Biochemist: The target is an HTH merR-type domain-containing protein from Sphaerisporangium.

Target sequence: MTRGAKAVVEATGVPRTTLMRWVEEGLLQPRPRGRGTPQEWPAAEVAIAVLLARLVAAGMHTAPAAAVARTVVAFGLDEVELGQGLTLKIAPPPI

Starting binder: MDIVEQIEIALEILKFVADNSDDEDIKELVKLVKKFVKSVKKSKKDPKFKRNLKEAKRIKKLAEFLVKKFKDLEYSVPFRQLIKILEKLLQ

Backbone model:
Amino acid sequence: MTRGAKAVVEATGVPRTTLMRWVEEGLLQPRPRGRGTPQEWPAAEVAIAVLLARLVAAGMHTAPAAAVARTVVAFGLDEVELGQGLTLKIAPPPI
Amino acid sequence: MDIVEQIEIALEILKFVADNSDDEDIKELVKLVKKFVKSVKKSKKDPKFKRNLKEAKRIKKLAEFLVKKFKDLEYSVPFRQLIKILEKLLQ
Repeated sequence: MTRGAKAVVEATGVPRTTLMRWVEEGLLQPRPRGRGTPQEWPAAEVAIAVLLARLVAAGMHTAPAAAVARTVVAFGLDEVELGQGLTLKIAPPPI
Repeated sequence: MDIVEQIEIALEILKFVADNSDDEDIKELVKLVKKFVKSVKKSKKDPKFKRNLKEAKRIKKLAEFLVKKFKDLEYSVPFRQLIKILEKLLQ
């Protein structure tokens, strides 16, 4: 299942320009755009985008947040060790 | 998910990190993990084949170095996940 960019903007709550900048920077990887091909977002990449937005809103720097988000989603984690004796717990999104 | 699948997933995340950091040590980690995956696939019956375990130990050492090198708390997360996977393999 894939979604268009409009749905991802709505799911993440970030401006479209921010979302597109993250894609341009390589932090988010929707299906590659060909000339005339609409951007498509697999479900896993949408989940990564949503978590990235949540982490950035919580104050995490964007590039590290993307690495965390991608790891969490790829492995289905509910917590990650940050080092320094700190653990981040990831609550599932609200229903 | 078996250990080989977990390492393949970790490899894709490491490629993402390497592309975004342009760090030579992360690139080396990616190279070693790629080699390990290829080696394990050639010896499909035994990911714990002696040469594969030697490669896994080298990968774990480099990942542990990278956790220390990158004191950015969030950046170490994929390296820590790889270490966990390799610790299970090396038991």

Structural biologist: None of these binders has been made or tested, so every structure and effect on binding is a prediction.

Biochemist: Take A10W. In the binder's first helix, A10 just grazes the target's F75. What does tryptophan do there?

Structural biologist: It is predicted to be severely damaging. The mutant cannot be placed reliably on the target, perhaps because the large, rigid ring has too little room.

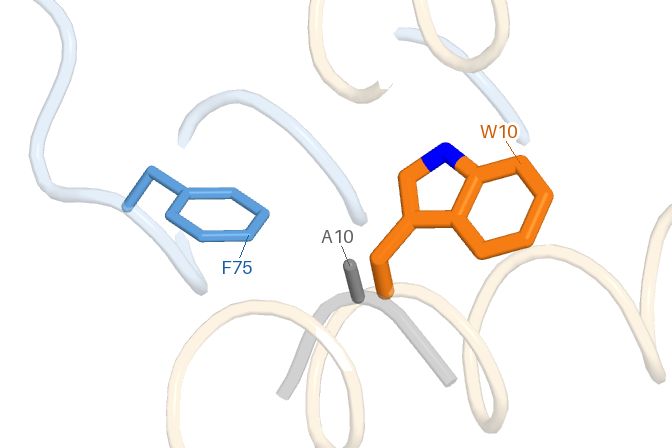
A10W beside target F75, with the old side chain gray, the new one orange and target residues blue. Each close-up shows one of several predicted models, with close polar atoms joined by dashes; the description keeps to bonds found in a majority of the models.

Biochemist: What about A10M, at that same spot near the target's F75?

Structural biologist: That is predicted to be tolerated, with no real gain. The methionine rests against F75, as does the binder's M1. A flexible chain can probably bend into space that tryptophan cannot use.

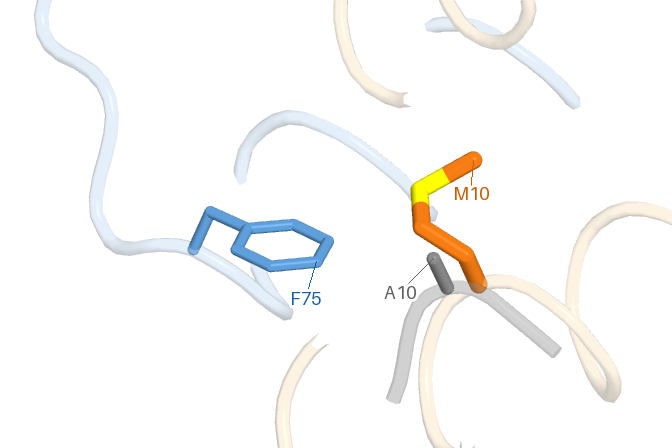
A10M with target F75.

Biochemist: In the binder's fourth helix, E74 lies against the target's M60, P64 and V68. How does E74N fare?

Structural biologist: Little change is expected. Of those partners, asparagine keeps only M60. The patch is nonpolar, so shedding a charge may offset the lost contact.

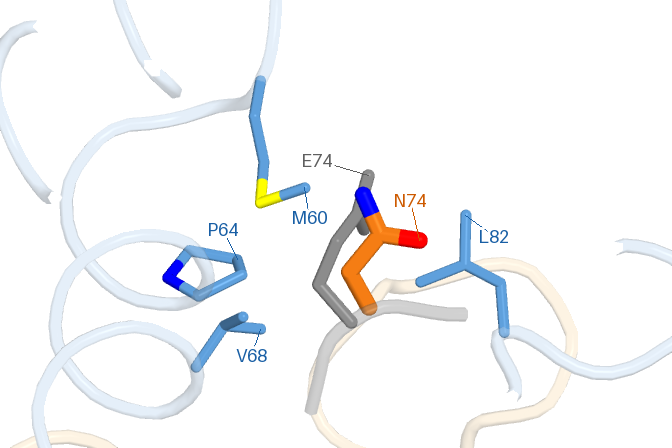
E74N with target M60, P64, V68 and L82.

Biochemist: Now I9M with L73G. The binder's I9, in the first helix, touches target F75, and its L73, in the fourth, touches target L82 and Q84.

Structural biologist: The pair is predicted to be tolerated. Methionine reaches the target's A74 as well as F75, while glycine only brushes L82. Binder Y75 also picks up target A67. Either both positions are forgiving or their effects cancel.

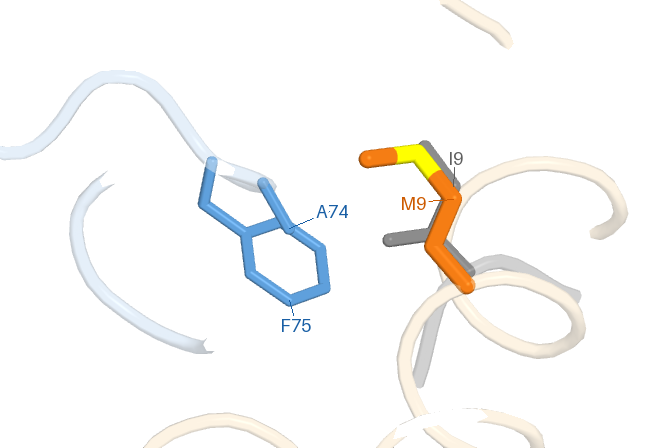
I9M with target A74 and F75.

Biochemist: And S76Q? That serine, in the binder's fourth helix, hardly reaches the target's L82.

Structural biologist: It is expected to make little difference. Glutamine forms a hydrogen bond to the backbone of target G83, and binder Y75 again meets target A67. The new bond may merely replace one with water.

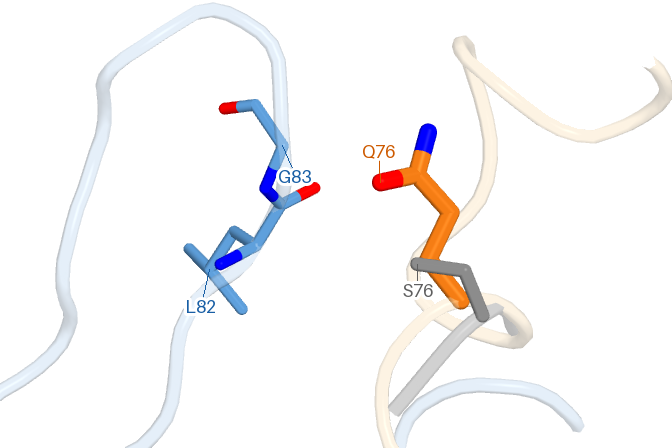
S76Q with target L82 and G83.

Biochemist: Back to the binder's A10 and its light touch on target F75. What happens with A10G?

Structural biologist: This is expected to hurt. Glycine still skims F75, but other contacts shift: binder I13 loses target T71, and binder F16 trades the target's A66 and A67 for Q29. Glycine favors helices much less than alanine does, so it may loosen the first helix.

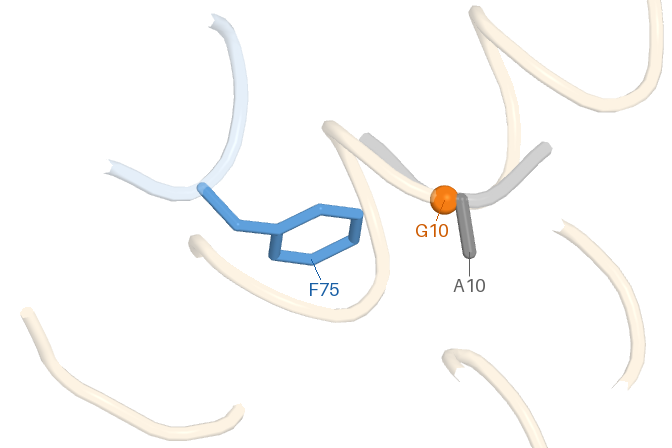
A10G with target F75.

Biochemist: L73K puts a charge on the binder where leucine meets the target's L82 and Q84.

Structural biologist: The lysine is predicted to be tolerated. It keeps both partners and extends to target L86, without a net benefit. Its hydrocarbon stem can probably stand in for leucine while the charged tip stays in water.

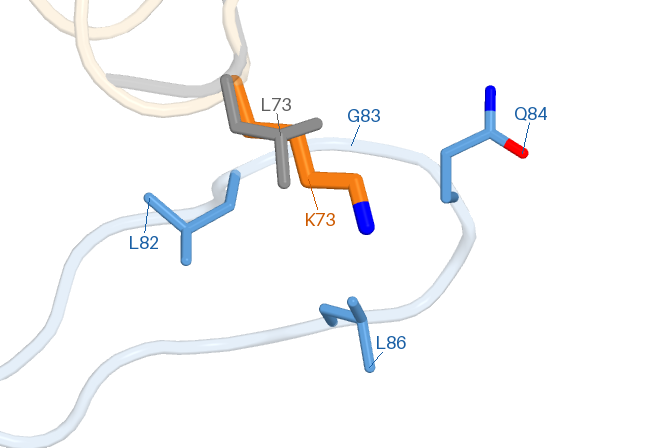
L73K with target L82, G83, Q84 and L86.

Biochemist: How about E74W, replacing the binder's glutamate against target M60, P64 and V68?

Structural biologist: The predicted effect is neutral. Tryptophan lies against the target's M60 and L82 but gives up P64 and V68, and binder R80 loses contact with target E81. The ring seems to exchange contacts without improving the fit.

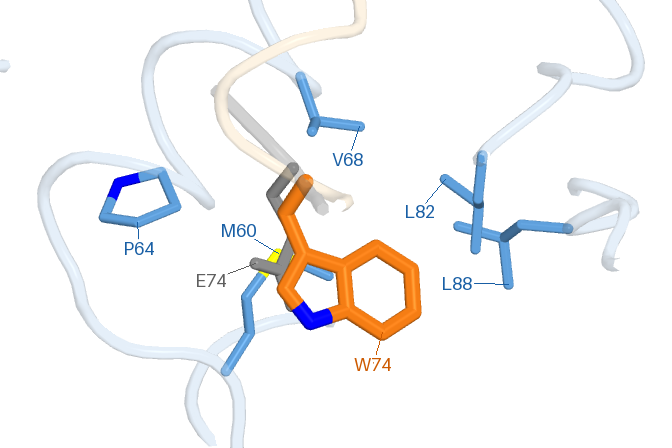
E74W with target M60, P64, V68, L82 and L88.

Biochemist: I13, in the binder's first helix, sits against R70, T71 and F75 on a target helix. What does I13E do?

Structural biologist: It is predicted to be damaging. Glutamate keeps the target's R70 and adds A74, but loses T71 and F75. Even with an arginine nearby, a carboxylate is apparently a poor substitute for nonpolar contact.

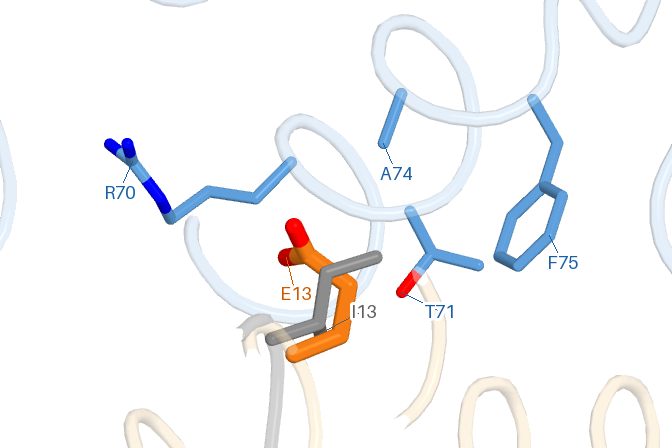
I13E with target R70, T71, A74 and F75.

Biochemist: Consider Q6D with E74R. Q6, in the binder's first helix, touches target F75, and binder E74 has that patch of target M60, P64 and V68.

Structural biologist: Together they are expected to hurt. Aspartate still touches F75, while arginine retains only P64. Arginine may suit the nonpolar patch badly, or aspartate may weaken the helix. This mutant cannot separate the two.

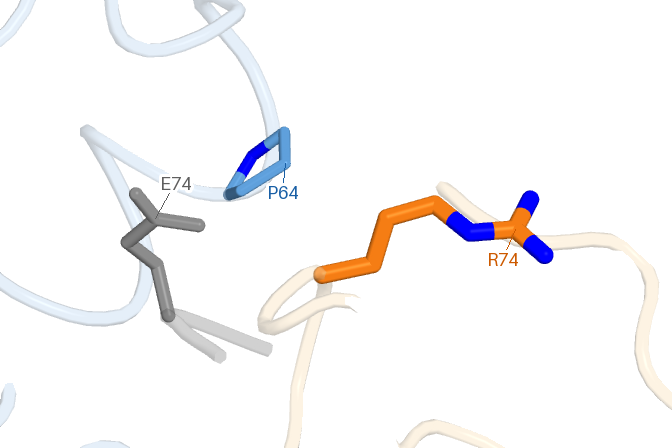
E74R with target P64, the old binder laid onto the new pose.

Biochemist: What about I13W, where the binder's isoleucine meets target R70, T71 and F75?

Structural biologist: Tryptophan is expected to hurt badly. No dependable model of the complex emerges. I infer that being nonpolar is not enough here, and that the side chain must also fit a limited space.

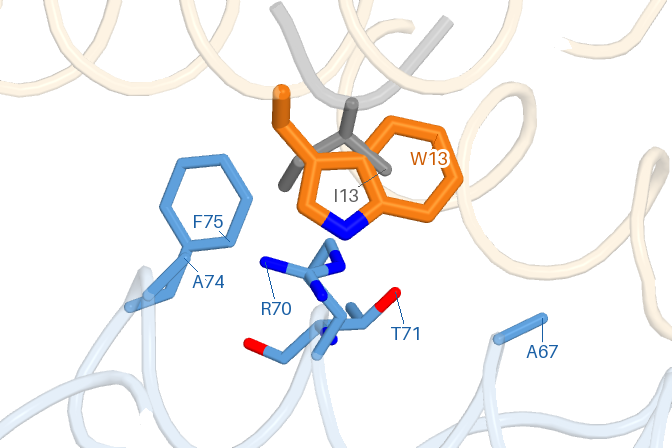
I13W with target A67, R70, T71, A74 and F75.

Biochemist: Then I9K with L73Q. Binder I9 leans on target F75, and binder L73 on target L82 and Q84.

Structural biologist: This combination is predicted to be tolerated, about level with the running best. Lysine stays against F75 and hydrogen bonds to the backbone of target A74, while glutamine only grazes L82. Both positions probably have enough access to water to accept polar groups.

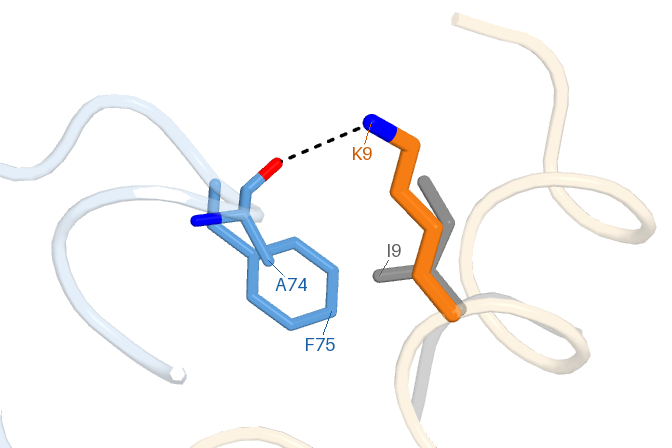
I9K with target A74 and F75.

Biochemist: E74I and V77I both fall in the binder's fourth helix. The glutamate touches target M60, P64 and V68, and the valine touches target V68, T71 and V80.

Structural biologist: The prediction is severely damaging, and the binder's placement becomes uncertain. An extra carbon at 77 may crowd a snug site, or isoleucine's branch near the backbone may sit badly at 74. Neither can be blamed individually.

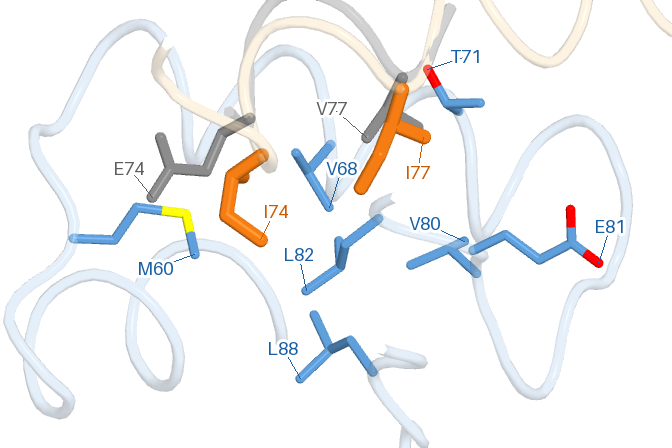
V77I and E74I with target M60, V68, T71, V80, E81, L82 and L88.

Biochemist: I13Q brings an uncharged polar group to the binder's contact with target R70, T71 and F75. How does it do?

Structural biologist: It is predicted to be damaging. Glutamine holds on to R70 alone, and binder F16 slips off the target's L27, A66 and A67. So glutamate's problem was probably more than charge, since both polar replacements lose T71 and F75.

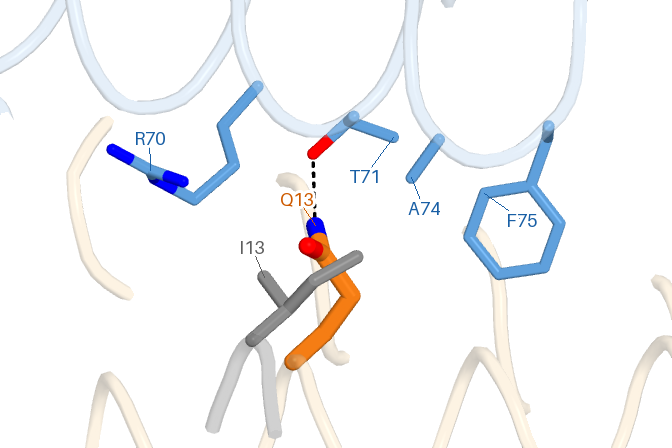
I13Q with target R70, T71, A74 and F75.

Biochemist: D72 is in a binder loop and has no consistent contact with the target. What about D72A?

Structural biologist: It is expected to hurt a great deal, and the complex can no longer be modelled with confidence. The contacts don't explain that. Aspartates just before a helix often stabilize its first turn, so this one might support the fourth helix.

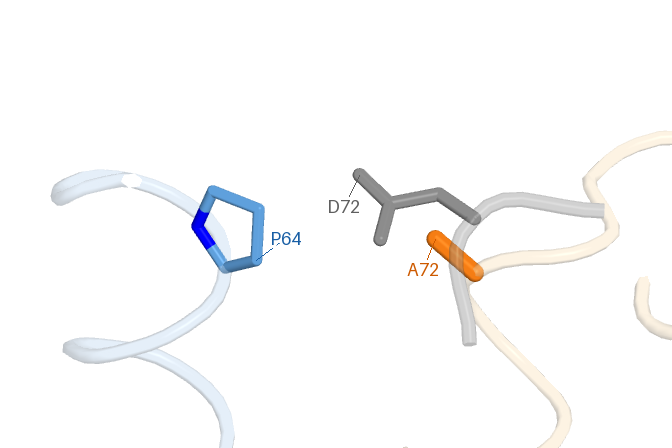
D72A with target P64, the mutant laid onto the earlier design's pose.

Biochemist: Take N20H with E74L. N20, in the binder's first helix, only brushes target E25, G26 and L27, while binder E74 contacts target M60, P64 and V68.

Structural biologist: The pair is predicted to be advantageous, and this mutant becomes the running best. Histidine hydrogen bonds to the backbone of E25 and settles against G26 and L27. Leucine keeps M60, P64 and V68, and binder Y75 gains target A67. Histidine plausibly bridges a gap, and leucine covers the nonpolar patch without a charge, but the credit cannot be divided.

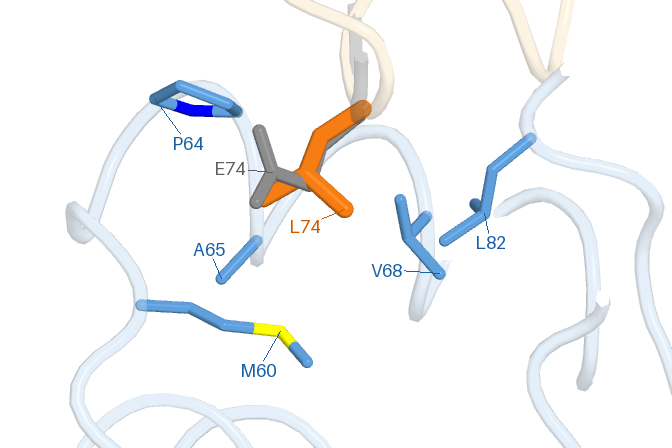
E74L with target M60, P64, A65, V68 and L82.

Biochemist: With both carried forward, what does K41Q do? K41, in the binder's second helix, makes no lasting contact with the target.

Structural biologist: It is predicted to be tolerated, leaving the running best unchanged. Glutamine makes no lasting contact either, so this is probably just a polar swap away from the interface.

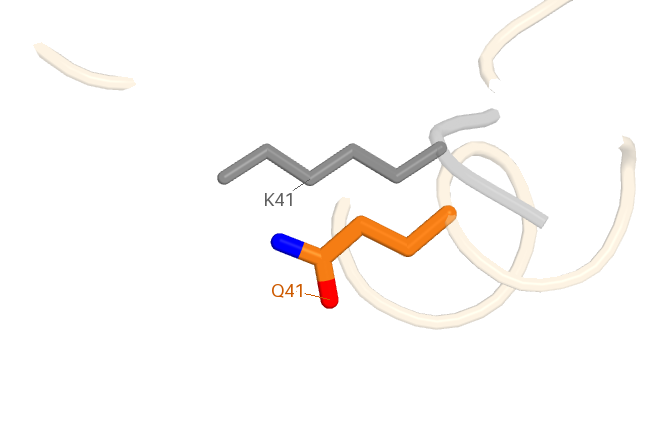
K41Q, with no target residue close enough to be drawn.

Biochemist: And V17T? That valine, in the binder's first helix, makes glancing contact with target A67.

Structural biologist: It is expected to help, and it joins N20H and E74L in the running best. Threonine, a similar shape with a hydroxyl, still only skims A67. Binder L74 gains target A65, while binder Y75 loses the target's A63 and A67. A subtle repositioning is possible, but the contacts offer no clear reason.

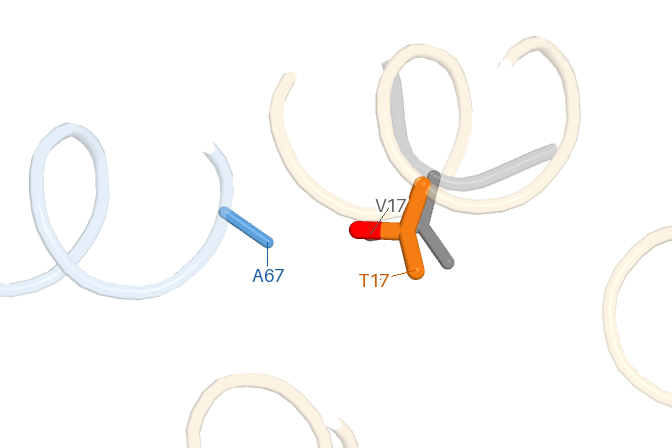
V17T with target A67.

Biochemist: On that background, consider I13V with S76I. Binder I13 meets target R70, T71 and F75, and binder S76 lightly touches target E81 and L82.

Structural biologist: This mutant is predicted to be severely damaging. Valine keeps only T71, and the new isoleucine merely brushes L82. The binder's Q6, L74 and R80 also lose target F75, A65 and E81, respectively. Valine may be too short, which would fit the sensitivity of position 13, but S76I could contribute too.

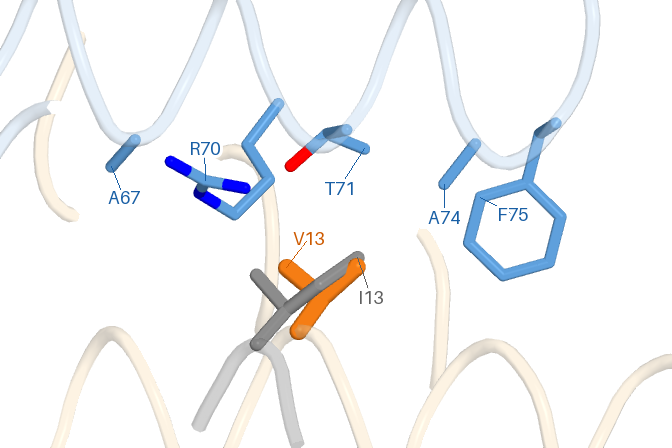
I13V with target A67, R70, T71, A74 and F75.

Biochemist: Which design comes out best overall?

Structural biologist: The one carrying V17T, N20H and E74L. It is predicted to be far better than the start, and its interface is modelled with confidence.

Final binder: MDIVEQIEIALEILKFTADHSDDEDIKELVKLVKKFVKSVKKSKKDPKFKRNLKEAKRIKKLAEFLVKKFKDLLYSVPFRQLIKILEKLLQ

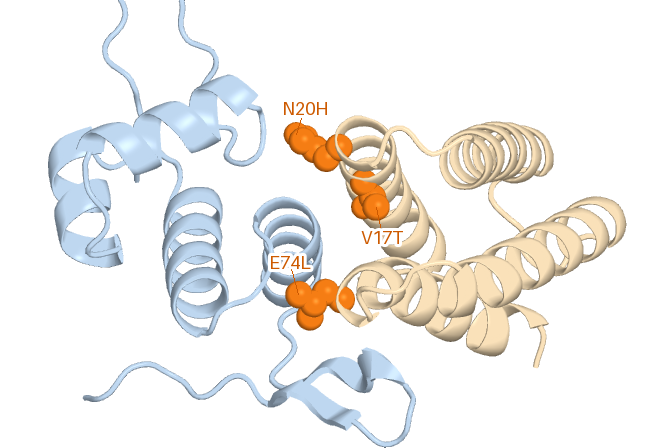
The whole final complex, with the target pale blue, the binder pale orange and side chains that differ from the start as orange spheres.

Biochemist: So what does this target want from a binder?

Structural biologist: The predictions favor a largely nonpolar face built from the binder's first and fourth helices. In the first, they favor isoleucine at 13, against target R70, T71 and F75. Binder F16 covers target L27, A66, A67 and R70, though it is never varied. Histidine at 20, bonding to the backbone of target E25, is favored in combination with leucine at 74, which covers target M60, P64, A65 and V68. Binder V77 sits against target V68, T71 and V80, and the binder's Q6, I9, Q81 and I85 gather around target F75.

The predictions also favor threonine at binder position 17 and keeping aspartate at 72, which touches target P64 in the final design, although neither preference is well explained. Binder positions 9 and 73 appear to accept varied side chains, including polar ones.

They argue against tryptophan or glycine at binder position 10, tryptophan or polar side chains at 13, and alanine at 72. Q6D with E74R, E74I with V77I, and I13V with S76I are disfavored as pairs. Extra bulk or an added hydrogen bond does not by itself promise better predicted binding, and side chains that fit the available space without straining the helices seem to serve best.